Target, a response regulator from Micrococcales: MNTIEGATSPWHVLVVDDDELVLEVASLSLRSVGGFSVETAVDGAHAVEACRVRLPDVVLLDMMMPGMDGAETARAIAQLPGAAGLPIVVLTAKGEAVRDGVGDAPVLAVLEKPFDPMTLPDRLRDVLLRA

Starting binder, a nanobody (VHH): QVQLQESGGGLVQPGGSLRLSCAASGFTSSGYFDYWVRQAPEKGLEWVSTIRNSDGKTYYKDSVKGRFTVSRDNAKNTLYLQMNSLKPEDAAQYYCARLYLDDEDNRQRVYRGQGTQVTVSS

Structure prediction before any mutation:
């Protein structure tokens, strides 16, 4: 976020989830409540291609996707030119250990599902500010 | 066969009131959040209001705060949006939506209804 007294450039978030309506809720949350710029992808392959075209400031990534799962997607994105250090934040089911399911994937943080659309933007902002 | 059915839209003068209803059926568990979104012609989808189902806490877009009230009637399984002091910029197709946990695969799902039209004309 780049601010000079009331002028800001919003962080650009890529949201990745195989459920298009969940993407819509997350997008509305991040845009309307959080003031983020948002792009979406319905699976890992689309997420990798979106990052190849334009690197976001952060990727918010569902762990449980058919085919290419969240850990595989995170690893693939991290290998793209210019993507070293790109923040990747995963969403994982309630009750899973924070380290479970991510292995050696380059993940900045893990947030629980179901996410609260009223607090998701602040949770993501907090993660990014601590990085 | 989950379903959300909106009703109560119509034509109203500026300053008037409408109450939108959203009847839910077919859900096997209560949702986590119910919310209203709207879309005006040639504009993107805009969030309006949310109610958290666990405790009834309500949230509003700044431009509708104090004019709109979201509520639920659990006995009728119906979400409401009371809209007072309507302005021309409130004219839109209004949709209700539910964020819920699917009991069969424990995945977060969203369902959105077909919408109801609100028109505000002077």
């Amino acid at each position: 976020m780049n601010t000079i007294e009331g002028a800001t450039s919003p962080w650009h978030v890529l949201v990745v989830d195989d459920d298009e309506l969940v993407l819509e809720v997350a997008s509305l949350s991040l845009r309307s409540v959080g003031g983020f710029s948002v792009e979406t992808a319905v699976d890992g392959a689309h997420a990798v291609e979106a990052c190849r075209v334009r690197l976001p400031d952060v990727v918010l990534l569902d762990m449980m996707m058919p085919g290419m799962d969240g850990a595989e997607t995170a690893r693939a994105i991290a290998q793209l030119p210019g993507a070293a250090g790109l923040p990747i934040v995963v969403l994982t089911a309630k009750g899973e250990a924070v380290r479970d399911g991510v292995g050696d994937a380059p993940v900045l943080a893990v947030l629980e599902k179901p996410f609260d659309p009223m607090t998701l933007p602040d949770r993501l902002r907090d993660v990014l500010l601590r990085a | 066969q989950v379903q959300l059915q909106e009703s109560g839209g119509g034509l109203v003068q500026p300053g008037g009131s409408l109450r939108l209803s959203c009847a839910a059926s077919g859900f096997t568990s209560s949702g986590y959040f119910d919310y209203w979104v709207r879309q005006a012609p040639e504009k993107g989808l805009e969030w309006v209001s949310t109610i958290r189902n666990s405790d009834g806490k309500t949230y509003y877009k700044d431009s509708v705060k104090g004019r709109f009230t979201v509520s639920r009637d659990n006995a009728k399984n119906t979400l409401y949006l009371q809209m007072n002091s309507l302005k021309p910029e409130d004219a839109a197709q209004y949709y209700c939506a539910r964020l819920y946990l699917d009991d069969e695969d424990n995945r977060q799902r969203v369902y959105r209804g077909q919408g109801t039209q609100v028109t505000v004309s002077s």

The site combined a hydrophobic helical face (target L21, V22 and V25), a loop running from K113 to M118, and an acidic patch around D17, D18, D19 and D62. At the start, binder Y35 and V110 lay against the helix, while binder F33, W47, L99, Q108 and their neighbours covered the loop. Binder R52, R107, R109 and R112 formed salt bridges. Residues are numbered sequentially along each chain, not by an antibody scheme. All structures and outcomes here were predicted by computation, and none was measured.

The first design replaced R with D at position 109, in CDR3, and ranked far worse than the start. Binder R109 had formed a salt bridge with target D19, and with aspartate the binder could not be placed reliably. A negative charge beside the acidic patch was probably repelled. The start remained the running best.

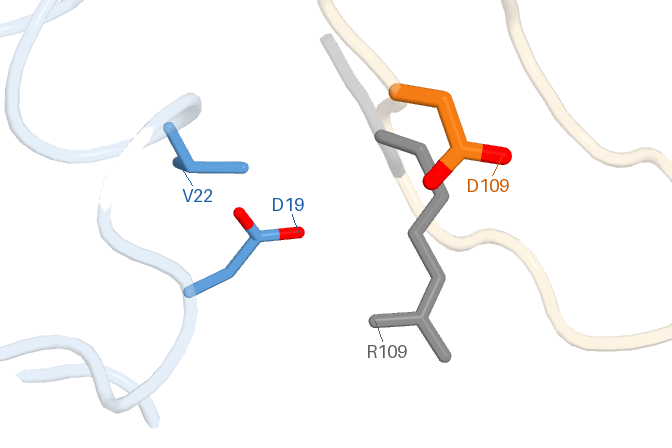
R to D at position 109 near target D19 and V22, with the old side chain in gray, the new one in orange and target residues in blue. The close-ups each come from a single predicted structure, whose polar contacts are dashed; a bond that most other predictions lack is treated as absent in the text.

Two CDR3 replacements came together, L to M at position 99 and V to A at position 110, and the design scored above the start. Binder L99 had touched target P117, whereas methionine also reached V22, V25 and F115. Alanine kept valine's contacts with target L21 and V22 but gave up V25, and binder Y32 lost its contact with target P114. A smaller side chain may have sat more comfortably against the helix, but this comparison could not separate the replacements. Both were carried forward.

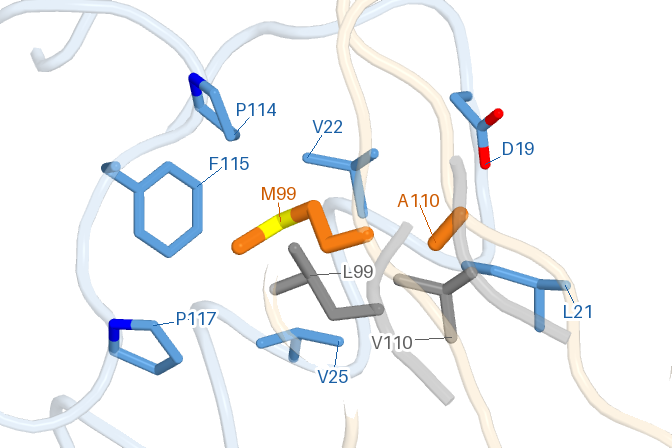
L to M at position 99 and V to A at position 110, with target L21, V22, V25, F115 and P117.

With A to I at position 110, predicted affinity was far lower than for the running best. Alanine had rested against target L21 and V22, and the variant had no dependable binding arrangement. The likely reason was too little room beside the helix for a large branched side chain, however hydrophobic.

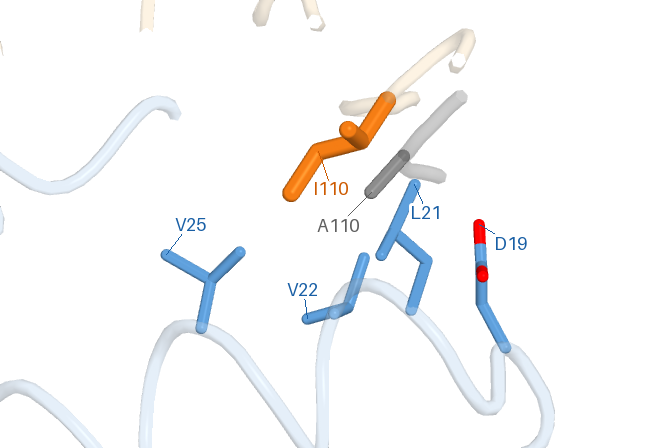
A to I at position 110, beside target L21, V22 and V25.

Combining L to F at position 101 with A to I at position 110 ranked far worse. Binder L101, in CDR3, had lain against target K113, and A110 against the helix, but the new complex was too uncertain to interpret. Isoleucine alone had already caused a large drop, so little could be learned about phenylalanine.

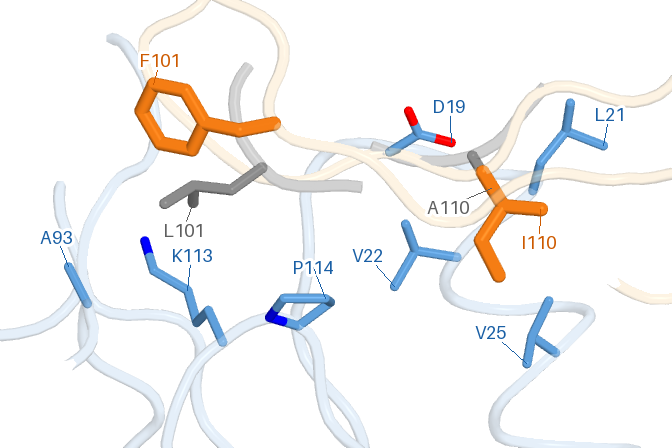
L to F at position 101 and A to I at position 110, laid onto the earlier design's pose, with target L21, V22, K113 and P114.

The replacement of L to V at position 101 scored about level with the running best. Its contact shifted from target K113 to P114. Binder R107 gained a salt bridge with target D62 but also came near the positive charge of target K113, effects that may have offset each other. Leucine was kept.

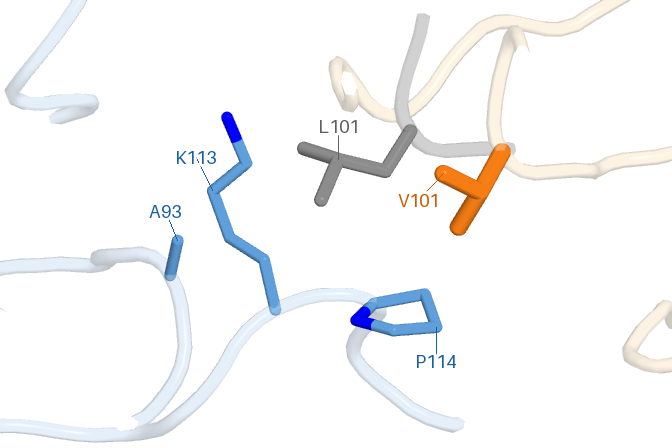
L to V at position 101, with target A93, K113 and P114.

A design with R to E at position 52 and A to L at position 110 scored far below the running best. Binder R52, in CDR2, had paired with target D116, and A110 had fitted against target L21 and V22. No credible placement emerged for the variant. Glutamate could have repelled the aspartate and leucine could have crowded the helix, but their shares in the loss were unknown.

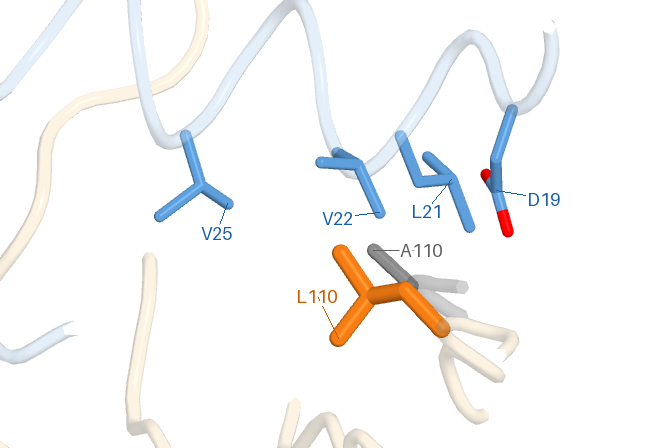
A to L at position 110, with target D19, L21, V22 and V25.

After N to G at position 106, predicted affinity was essentially unchanged. This CDR3 asparagine had only grazed target A93 and K113, and glycine made no lasting contact. The side chain apparently contributed little in this design, and the replacement was not carried forward.

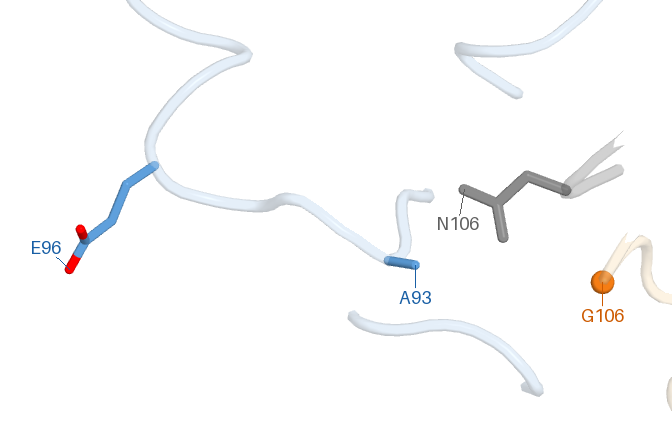
N to G at position 106, near target A93 and E96.

In CDR1, F to V at position 33 ranked worse. The aromatic ring had covered target D116 and P117, while valine reached only P117. Binder R107 gained a salt bridge with target D62, yet the design still lost ground. This stretch of the target loop seemed to suit a broad, flat side chain, and phenylalanine stayed.

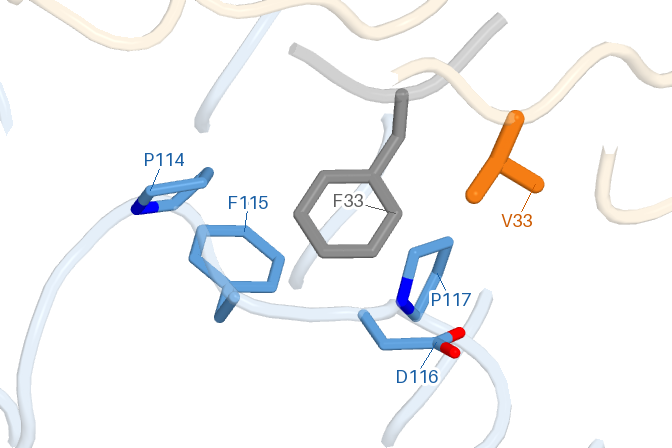
F to V at position 33, against target P114, F115, D116 and P117.

Next came M to W at position 99 with D to Y at position 105, for which predicted affinity was far lower. Binder M99 had nestled among target V22, V25, F115 and P117, whereas binder D105, also in CDR3, had no consistent partner. The variant's position on the target was unresolved. Tryptophan may have been too bulky for the space between helix and loop, though an effect of the tyrosine could not be excluded.

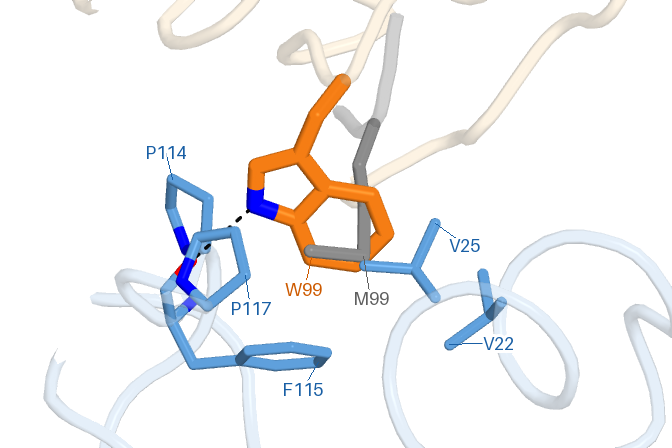
M to W at position 99, among target V22, V25, F115 and P117.

The design carrying Q to W at position 108 ranked far worse. This CDR3 glutamine had lain against target P114 and F115 and formed a hydrogen bond to the F115 backbone. Tryptophan yielded no trustworthy complex, probably because its rigid rings could not fit where a slim, polar side chain had.

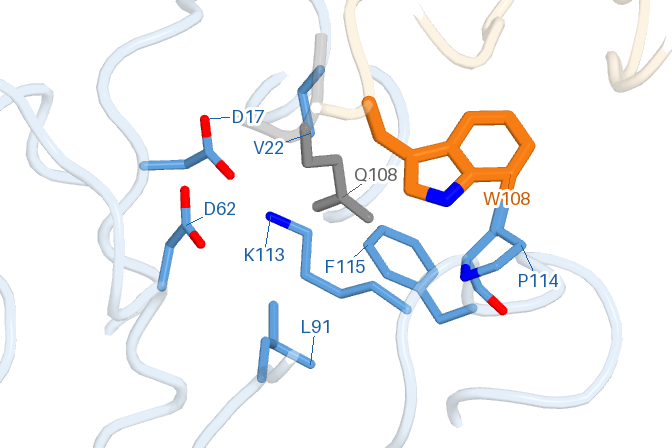
Q to W at position 108, with target D17, V22, K113, P114 and F115.

Together, Y to V at position 59 and R to L at position 107 scored far below the running best. Binder Y59, in CDR2, had leaned on target M118, and binder R107 had formed a salt bridge with target D18 while touching M64. The variant found no settled orientation. Shortening the aromatic side chain, removing a positive charge from beside the acidic patch, or both could have been responsible.

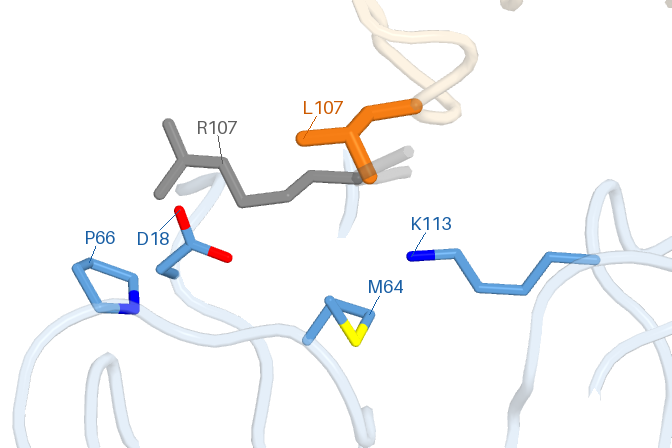
R to L at position 107, with target D18, M64, P66 and K113.

With R to Y at position 109, the ranking hardly moved. In the running best, the arginine only brushed target D19 and V22, and tyrosine did the same, while binder Y32 regained contact with target P114. This suggested that the earlier aspartate had done harm mainly by adding negative charge, since a neutral residue was tolerated here. Arginine was retained.

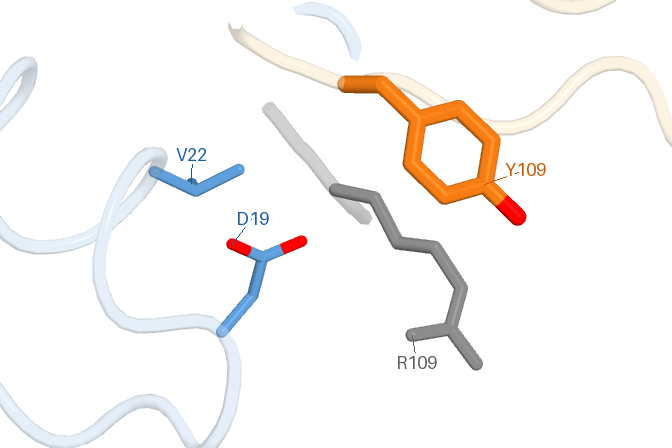
R to Y at position 109, beside target D19 and V22.

For G to I at position 31, in CDR1, predicted affinity was higher. Glycine had made no stable contact, whereas isoleucine rested on target P114, plausibly giving the proline ring useful hydrophobic cover. CDR3 contacts shifted too: binder N106 settled against target A93, and binder Q108 gained a hydrogen bond to target D17 and contact with K113, although binder M99 lost target P117. Some of the benefit may therefore have been indirect. This design became the running best.

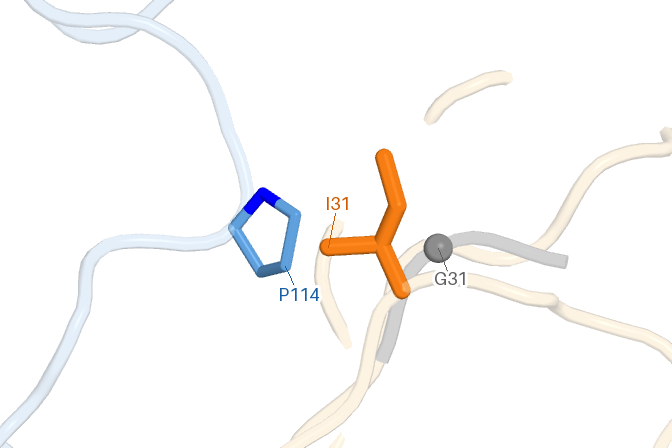
G to I at position 31, next to target P114.

On that background, M to L at position 99 ranked better. Methionine had been touching target V22, P114 and F115. Leucine, the starting residue, exchanged V22 for P117, and binder Q108 lost its hydrogen bond to the target F115 backbone. Leucine's branched, less flexible side chain may have fitted the loop more snugly, but the contacts alone did not explain the gain. It was carried forward, and the result hinted that alanine at 110 had driven the earlier paired improvement.

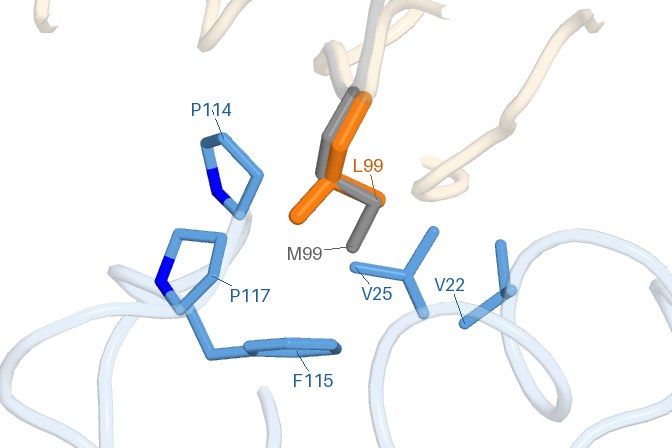
M to L at position 99, with target V22, P114, F115 and P117.

Applied to the new running best, Q to W at position 108 scored far below it. Glutamine by then formed a hydrogen bond to target D17 and was surrounded by target V22, K113, P114 and F115. Tryptophan again left the binding arrangement in doubt, so the intervening replacements had apparently opened no room for it.

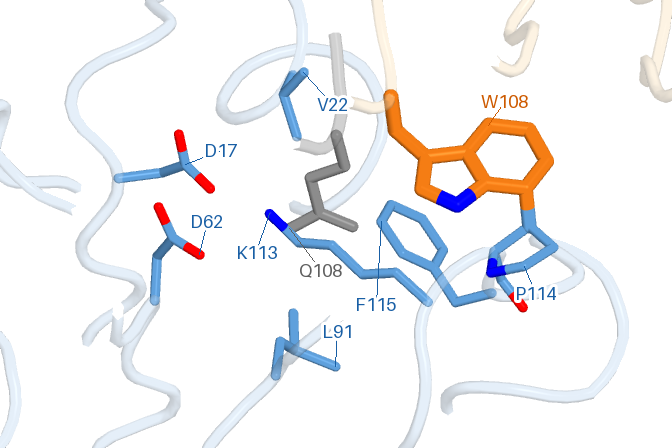
Q to W at position 108, among target D17, V22, D62, L91, K113 and F115.

Taken alone, A to L at position 110 gave far lower predicted affinity. Alanine's close fit against target L21 and V22 gave way to a complex that could not be modelled with confidence. As with isoleucine, crowding was the likely cause. Leucine could thus have accounted for the earlier drop when it was paired with glutamate at 52, leaving the cost of that charge reversal unknown.

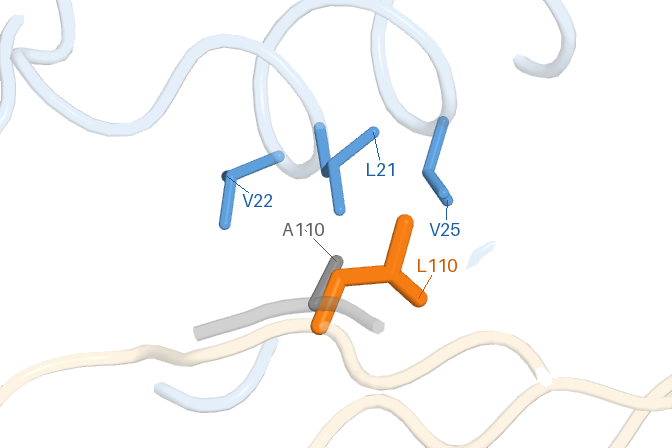
A to L at position 110, facing target L21, V22 and V25.

A design with Q to Y at position 108 ranked far worse than the running best. Glutamine had bonded to target D17 from its place between V22 and the loop, and tyrosine produced no convincing fit. Its hydroxyl can form hydrogen bonds, so the size and shape of the ring were the more likely obstacle, consistent with both tryptophan designs.

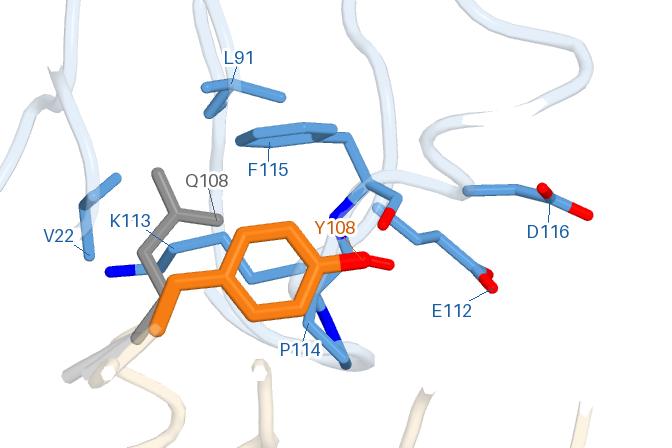
Q to Y at position 108, laid onto the earlier design's pose, with target V22, L91, K113, P114 and F115.

The best design overall was the one that restored leucine at position 99. It differed from the start only by G to I at position 31 and V to A at position 110, yet it ranked far better, and its interface was predicted with confidence.

Final binder: QVQLQESGGGLVQPGGSLRLSCAASGFTSSIYFDYWVRQAPEKGLEWVSTIRNSDGKTYYKDSVKGRFTVSRDNAKNTLYLQMNSLKPEDAAQYYCARLYLDDEDNRQRAYRGQGTQVTVSS

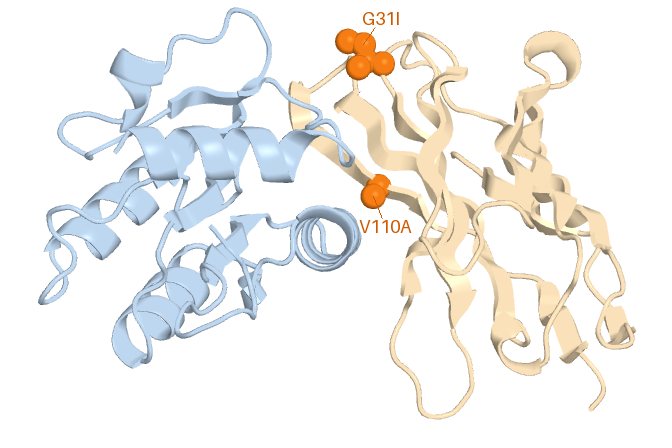
The whole final complex, with the target in pale blue, the binder in pale orange and the side chains that differ from the start as orange spheres.

Taken together, the predictions favored hydrophobic cover over the target loop from P114 to P117: isoleucine over glycine at binder position 31, phenylalanine over valine at 33, and leucine over methionine at 99. They also favored restraint where space appeared tight, with a small alanine at 110 against target L21 and V22, and a slender, polar glutamine at 108 reaching target D17. Binder positions 101, 106 and 109 were more forgiving, accepting valine, glycine and tyrosine respectively.

Around this core, binder Y35 and L45 met the target helix, and binder W47, T50 and Y59 gathered around target M118. Binder R52, R107 and R112 paired with target D116, D18 and E24, respectively. The models supported keeping these packing residues and positive charges, although none was replaced on its own. The predictions most clearly disfavored leucine or isoleucine at 110, aromatic rings at 108 and aspartate at 109. Tryptophan at 99 was also suspect, though it appeared only in a pair.